Reading an antibody interface on a thiol-disulfide isomerase

The surface we are looking at is mostly helical, with a few loop residues around its rim. It belongs to a thiol-disulfide isomerase from the FCB group of bacteria, possibly a single domain of that protein, and an antibody Fv covers it. Every structure and every effect on binding here comes from computation, with nothing measured.

Here is the target: MVLFFSVSLLGCKSTSDNLSWKENLDEALKTAQLENKTVLVNFTGSDWCIWCKRLNEEVFSKPEFAEYAEKNLVLVKIDFPREKEQTQETKFYNQQLAAQYKIEGYPTIVLLRKDGSQLGVTGYQEGGATSYVQHLQSFK

And here is the starting antibody: VH: EVKLVESGGGLVKPGGSLKLSCAASGFTVDDYFMSWVRQSPEKRLEWVAEVYPNGGTTYYPDTVTGRFTISRDNAKNILYLEMSSLRSEDTAMYYCTRDRTIVVSERGFAYWGQGTLVTVSA VL: DILLTQSPASLSASVGETVTITCRASENIFKYFAWYQQKQGKSPQLLVYNADSLEEGVPSRFSGSGSDTQFSLKINTLQPEDFGTYYCQHFYGFRTTFGGGTKLEIK

Co-folded model of the target and the binder:
Amino acid sequence: MVLFFSVSLLGCKSTSDNLSWKENLDEALKTAQLENKTVLVNFTGSDWCIWCKRLNEEVFSKPEFAEYAEKNLVLVKIDFPREKEQTQETKFYNQQLAAQYKIEGYPTIVLLRKDGSQLGVTGYQEGGATSYVQHLQSFK
Amino acid sequence: EVKLVESGGGLVKPGGSLKLSCAASGFTVDDYFMSWVRQSPEKRLEWVAEVYPNGGTTYYPDTVTGRFTISRDNAKNILYLEMSSLRSEDTAMYYCTRDRTIVVSERGFAYWGQGTLVTVSA
Amino acid sequence: DILLTQSPASLSASVGETVTITCRASENIFKYFAWYQQKQGKSPQLLVYNADSLEEGVPSRFSGSGSDTQFSLKINTLQPEDFGTYYCQHFYGFRTTFGGGTKLEIK
Repeated sequence: MVLFFSVSLLGCKSTSDNLSWKENLDEALKTAQLENKTVLVNFTGSDWCIWCKRLNEEVFSKPEFAEYAEKNLVLVKIDFPREKEQTQETKFYNQQLAAQYKIEGYPTIVLLRKDGSQLGVTGYQEGGATSYVQHLQSFK
Repeated sequence: EVKLVESGGGLVKPGGSLKLSCAASGFTVDDYFMSWVRQSPEKRLEWVAEVYPNGGTTYYPDTVTGRFTISRDNAKNILYLEMSSLRSEDTAMYYCTRDRTIVVSERGFAYWGQGTLVTVSA
Repeated sequence: DILLTQSPASLSASVGETVTITCRASENIFKYFAWYQQKQGKSPQLLVYNADSLEEGVPSRFSGSGSDTQFSLKINTLQPEDFGTYYCQHFYGFRTTFGGGTKLEIK
């Protein structure tokens, strides 16, 4: 009697659970220089921003984004929560970055070259992770 | 070699206006934190304006807010300080400065010009 | 604004001595802090950034220390070229300020 194989599901955990989101852009730029990668800075409101949550659910949590990011990006999350605690030092650090990049709304995604120069600025886009990766790649 | 050269200082009456220039070479002015710092006759240093990289936000102390404006001309690679409603206490040597780095940590004013003198006197 | 109070306001010392200059912040500024030296007739020069890191080209006889509200600049084995005025500065918050200065004079 042949033919009942158990399909062991690959882990139900998204590969995005293994992505490393740094909280320090200065460290991320050093990593990007060493690894010859682009820096993606996610200015977000993790516990209140509806469009930030949608971007995370529809793109950042997906395997297609995780695969692209692992090879090509250093990821930075700059969070402006309303209920989560942050140290005063983290709050000031994040506020300085918002001032530097003139952040006016959330989510805002800033792409930087490894030397810190700005490739582009974008935000939430419909169409899911594969489409979003193509969108990110359109910034030269 | 990084160079900063200030110009535009001079004698002006109270209530008057001046526009200072800082010609920069060896770097792109938009890439760095840039500031104006003044030194009074009593040798006190006071930061009076800053602009963040990438056409970023500007900041001022209360002593000059509403009277001073920092700006850049990226095509000419020049930093400006427009000063209006000048007072005798604005008399100082005005320095243009560039930060040592483009990162928000590890800051310090590593490059200074020679300064340009502004005298506000009746 | 955050007030930086330098001590002493002036100091006399001989070549070869070791001196310490202090700067106190009115609020916690962590390590967002720098030291400058200004010689007579010259622009200020950055000595120390991030409270305890020496700027390129600064002699190793200079050292910075401290964090939060208390900061020091130590100059070991004073040289003739070290006499001048020293300023502290902070970069915490969006309005940076300088201390009032410490004049270091030859005895």

Numbering runs sequentially along each chain and follows no antibody scheme. At the start, the heavy-chain CDR-H2 loop lies against target Q96, A99, Q100 and K102, while CDR-H3 reaches target D26, Y93, Q96, L97 and G116. The light chain covers target E89, F92, Q95 and Q96. We build each candidate from the running best and compare it with that design.

We begin with heavy-chain Y52W/light-chain F91Y, after which the antibody is predicted to bind far more loosely. Heavy-chain Y52 rests against target Q96, A99 and Q100, and light-chain F91 only grazes target F92. Both substitutions add bulk, so crowding is plausible, but the candidate cannot be placed reliably on the target and we cannot tell which is responsible. We keep the starting design.

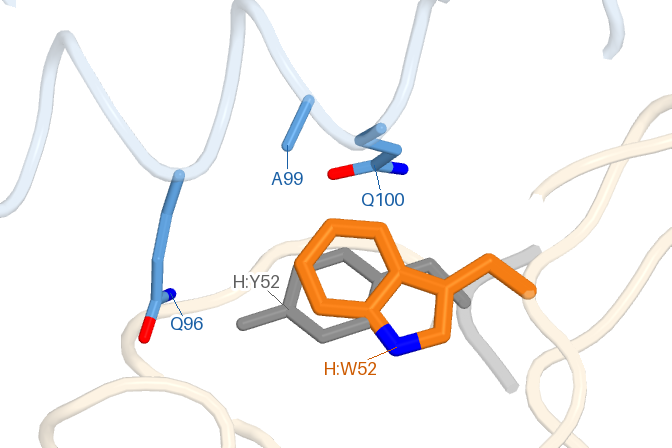
Heavy-chain Y52W near target Q96, A99 and Q100, with the old side chain in gray, the new one in orange and the target in blue. In every panel, a dashed line is a polar contact in that particular model; the text counts only contacts that most of the models share.

When heavy-chain P53R/light-chain F30K is introduced, predicted binding declines sharply. The proline lies against target Q100, and the phenylalanine, in CDR-L1, against target E89. Lysine beside a glutamate sounds attractive, but we are also trading a rigid loop residue and an aromatic face for long, flexible, charged chains. No trustworthy complex emerges, and the pair is dropped.

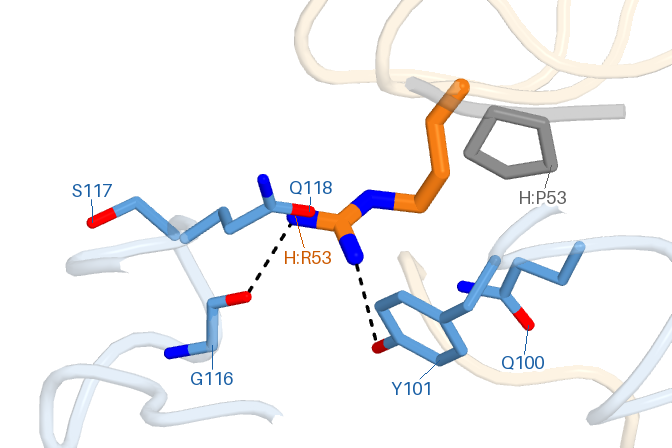
Heavy-chain P53R with target Q100, Y101 and G116 through Q118.

For heavy-chain Y59P/light-chain R95H, the affinity prediction is an improvement over the running best. The tyrosine only brushes target A99, and neither the arginine nor either new residue makes a lasting contact. The changes appear elsewhere: heavy-chain Y52 gains a hydrogen bond to target Q96, light-chain Y32 gains one to target E89, and light-chain F94 shifts from target F92 and Q96 toward A99. The benefit is probably indirect, and we carry both substitutions forward.

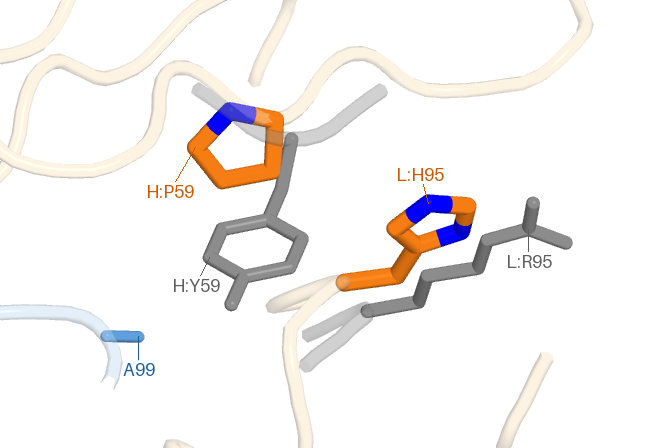
Heavy-chain Y59P and light-chain R95H, with target A99.

On the next prediction, heavy-chain Y52F/P53G/G56T would make binding much weaker. Phenylalanine lacks the hydroxyl available for bonding to target Q96. Glycine removes the proline ring from target Q100, and threonine adds a branch where the loop skims target A99, Q100 and K102. Any of these could unsettle CDR-H2, and without a dependable model we cannot separate them. The running best stays.

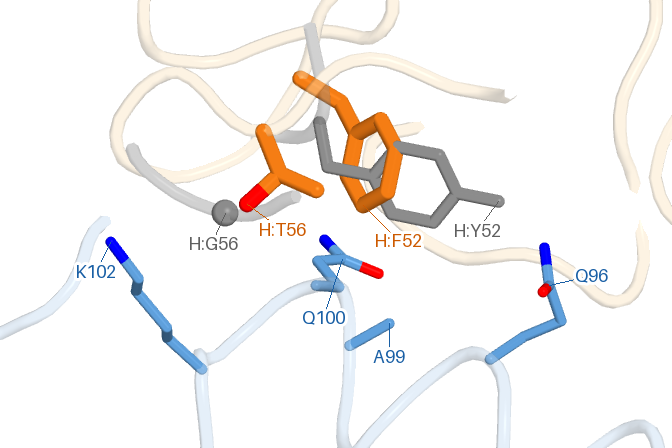
Heavy-chain Y52F and G56T among target Q96, A99, Q100 and K102.

After heavy-chain Y52P alone, the antibody is expected to bind more loosely. Proline still touches target Q100, but the hydrogen bond to Q96 and the contact with A99 are gone. Heavy-chain T57 also loses its backbone bond to target A99, and a new contact between heavy-chain F33 and target Q100 does not make up the difference. We keep the tyrosine, whose reach and polar tip seem to suit this glutamine-rich patch.

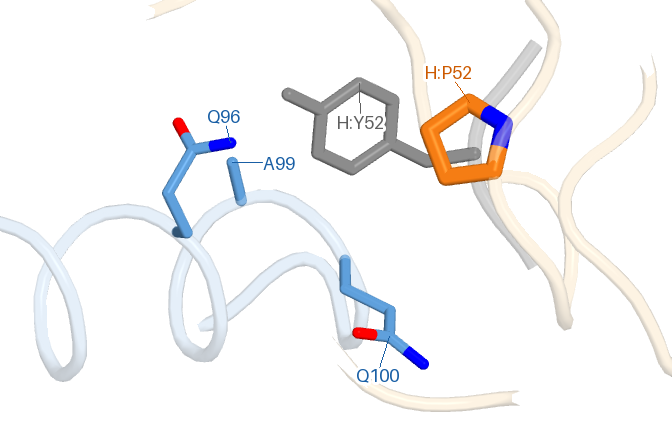
Heavy-chain Y52P beside target Q96, A99 and Q100.

When we introduce light-chain Y92W, modelled binding improves. The tyrosine in CDR-L3 lies against target F92; tryptophan keeps that contact and extends to target E89. Light-chain Y32 gives up its hydrogen bond and contact with E89, yet the candidate still comes out ahead. The broader ring presumably covers this part of the helix better, and it joins the running best.

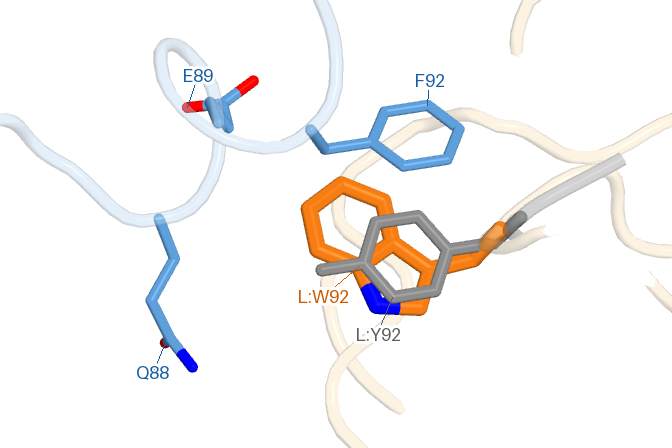
Light-chain Y92W with target Q88, E89 and F92.

The affinity forecast for heavy-chain F33W/S105L with light-chain E55A is a decline from the running best. Tryptophan, in CDR-H1, turns a glancing contact with target Q100 into a fuller one. Serine by now only brushes target D26, whereas leucine lies against D26 and Y93 and bonds to D26 through its backbone. Light-chain position 55 stays clear of the target, and heavy-chain T57 loses its packing against target A99. The added contacts do little to explain the decline, and we keep none of the substitutions.

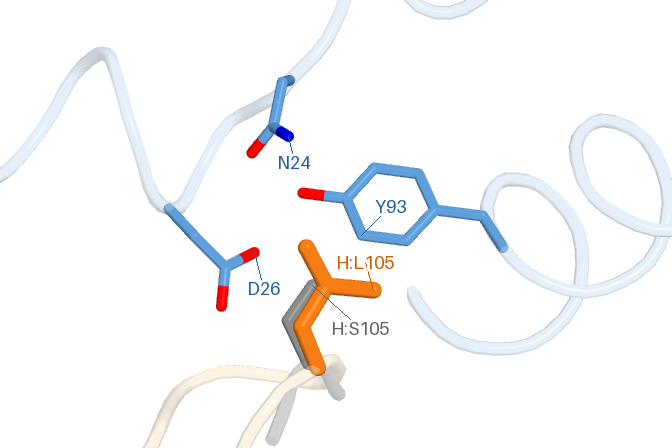
Heavy-chain S105L near target N24, D26 and Y93.

Heavy-chain G55P, by this calculation, would make binding weaker. Glycine is only lightly in touch with target K102, while proline meets Y101 and forms a backbone bond to K102. Heavy-chain G56 gains a backbone bond to target Q100 and heavy-chain I102 reaches target L29, but heavy-chain T57 loses its backbone bond to target A99. Perhaps this turn needs the backbone freedom of glycine, which we retain.

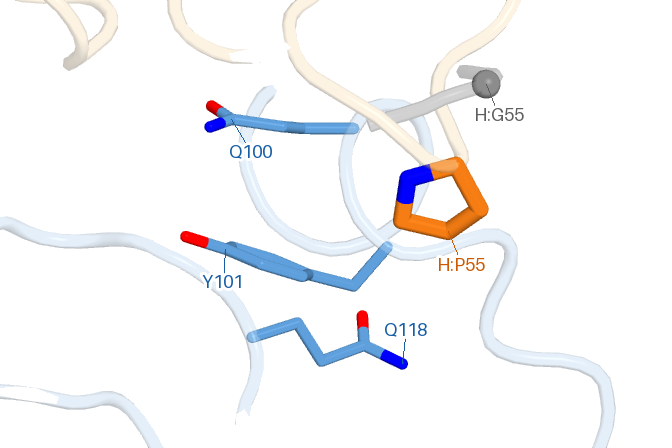
Heavy-chain G55P with target Q100, Y101 and Q118.

After heavy-chain P59Y/S105L, the antibody is predicted to bind less tightly. The restored tyrosine reaches target A99, which proline does not, and leucine again covers target D26 and Y93. Heavy-chain T57 and light-chain F94 both lose their packing against A99, although T57 gains a hydrogen bond to its backbone and light-chain G93 gains one to target Q96. This mixed exchange offers no clear explanation, and the running best stands.

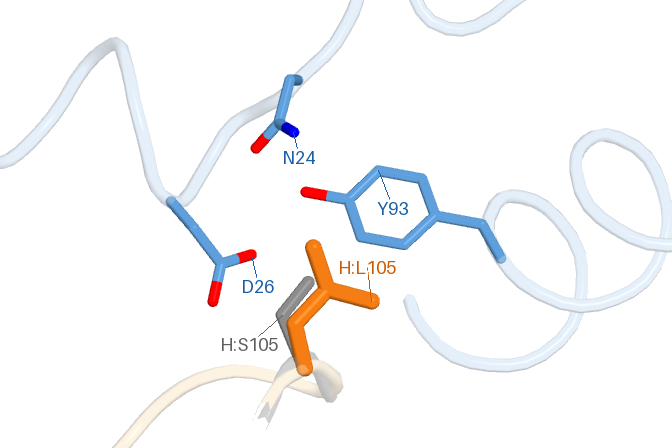
Heavy-chain S105L, from the P59Y/S105L candidate, with target N24, D26 and Y93.

When heavy-chain S105L goes in by itself, predicted binding declines. Leucine makes the same contacts with target D26 and Y93, and nothing else at the interface changes. Putting a greasy side chain beside an aspartate may carry a cost, but the contacts alone do not account for the result. Serine stays in the running best.

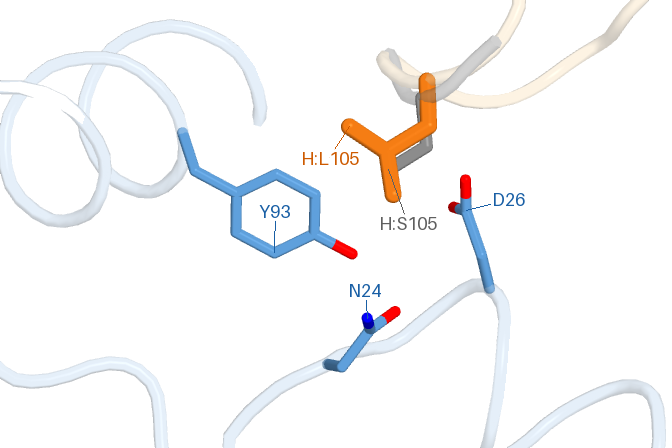
Heavy-chain S105L as a single substitution, beside target N24, D26 and Y93.

For heavy-chain F33Y/G56L with light-chain F30L, the computed affinity shows a steep decline. Heavy-chain F33 and G56 both skim target Q100, and each gets larger, while light-chain F30 loses the ring that lies against target Q88 and E89. We get no credible complex to inspect, so the cause stays open and the candidate is set aside.

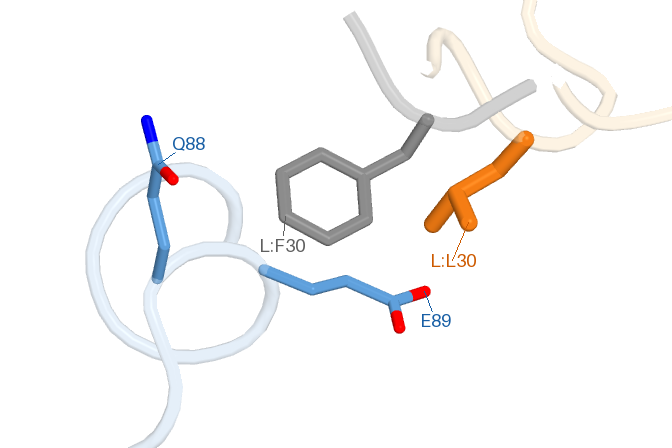
Light-chain F30L near target Q88 and E89.

On this prediction, heavy-chain D31S/T101V/S105L would make binding stronger. Positions 31 and 101 make no lasting target contact before or after. Leucine lies against target D26 and Y93, with a backbone bond to D26, while heavy-chain I102 leaves target G116. Since leucine alone is unfavorable on this same background, one or both companions must matter, perhaps by altering how the loops sit or by removing a negative charge. All three go forward.

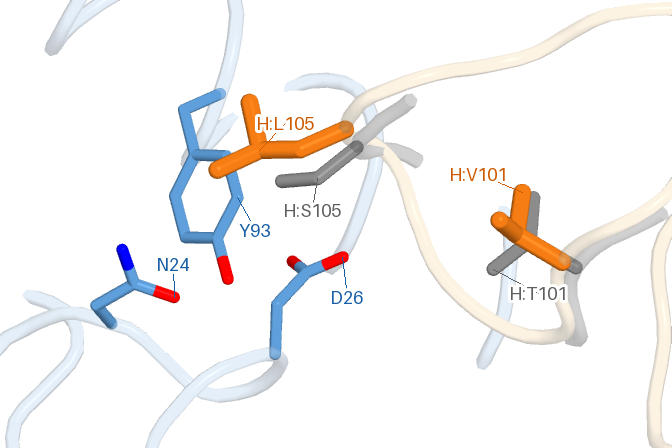
Heavy-chain S105L and T101V, with target N24, D26 and Y93.

After heavy-chain F33W/P59Y, the antibody is expected to bind tighter. The new side chains do little directly: tryptophan grazes target Q96 as well as Q100, and tyrosine grazes target A99. Around them, heavy-chain N54 gains hydrogen bonds to target Q100 and the backbone of G116, and heavy-chain G55 bonds backbone to backbone with Q100. These seem to outweigh losing the heavy-chain T57 backbone bond and the light-chain F94 contact at target A99. We keep both substitutions, though each has appeared in an unfavorable combination.

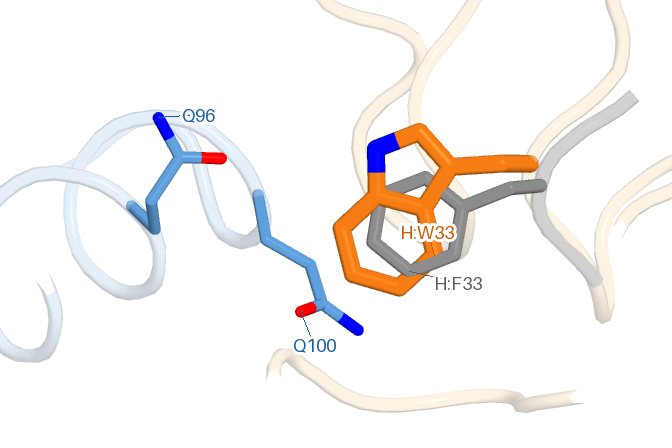
Heavy-chain F33W beside target Q96 and Q100.

With heavy-chain G55Y/V104L and light-chain F91K introduced, modelled binding falls sharply. Tyrosine lies against target Y101 and K102, but the backbone bonds that glycine makes to Q100 and K102 disappear. Leucine keeps target Y93 and Q96 and adds a backbone bond to D26, yet loses L97. Lysine, like the phenylalanine before it, hardly reaches target F92. Heavy-chain N54 and I102 lose hydrogen bonds too, and a new salt bridge from heavy-chain E106 to target K30 does not rescue the candidate. The damage may be shared, and we keep none of these.

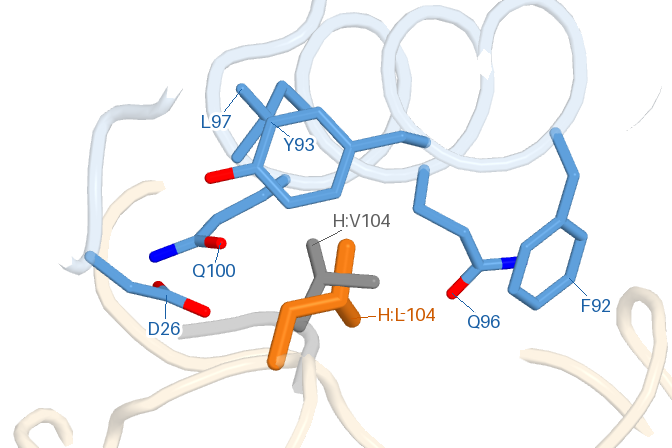
Heavy-chain V104L among target D26, F92, Y93, Q96, L97 and Q100.

The predicted affinity for heavy-chain Y52A is a decline from the running best. Alanine gives up the hydrogen bond to target Q96 and the contact with A99, and only brushes Q100. Heavy-chain N54 and G55 lose their bonds to target Q100 as well, which suggests that the tyrosine helps position the whole loop. It stays.

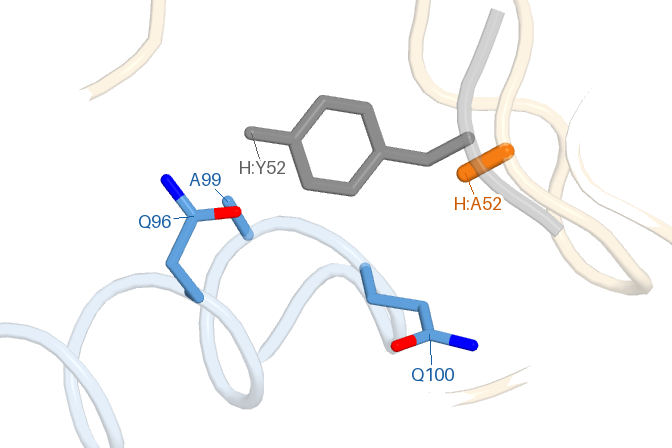
Heavy-chain Y52A with target Q96, A99 and Q100.

Our best design overall therefore carries heavy-chain D31S/F33W/T101V/S105L and light-chain Y92W/R95H, with heavy-chain position 59 back at tyrosine. It is predicted to bind far better than the start, through a confidently modelled interface.

Here is its sequence: VH: EVKLVESGGGLVKPGGSLKLSCAASGFTVDSYWMSWVRQSPEKRLEWVAEVYPNGGTTYYPDTVTGRFTISRDNAKNILYLEMSSLRSEDTAMYYCTRDRVIVVLERGFAYWGQGTLVTVSA VL: DILLTQSPASLSASVGETVTITCRASENIFKYFAWYQQKQGKSPQLLVYNADSLEEGVPSRFSGSGSDTQFSLKINTLQPEDFGTYYCQHFWGFHTTFGGGTKLEIK

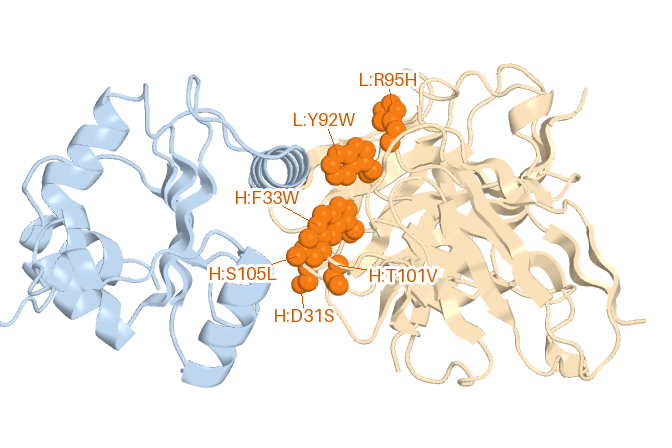
The whole final complex, with the target in pale blue, the antibody in pale orange and side chains that differ from the start as orange spheres.

So what does this target want? Around target Q96, A99 and Q100, the predictions favor tyrosine at heavy-chain 52, followed by proline, asparagine and glycine, a turn that offers hydrogen bonds to target Q100, K102 and G116, with heavy-chain T57 holding A99. Near target L25, D26, Y93 and L97, they favor aliphatic side chains: valines at heavy-chain 103 and 104, and leucine at 105 only in the company of D31S/T101V. Over target Q88 through Q96, they favor aromatic rings, particularly tryptophan at light-chain 92, alongside light-chain F30, Y32 and F94.

They argue against replacing heavy-chain Y52 or G55. Changes at heavy-chain 53 and 56 or light-chain 30 and 91 also deserve caution, although we see those only in combinations. And they warn us against judging a substitution by the contacts it adds, because here its predicted value can depend on what changes with it.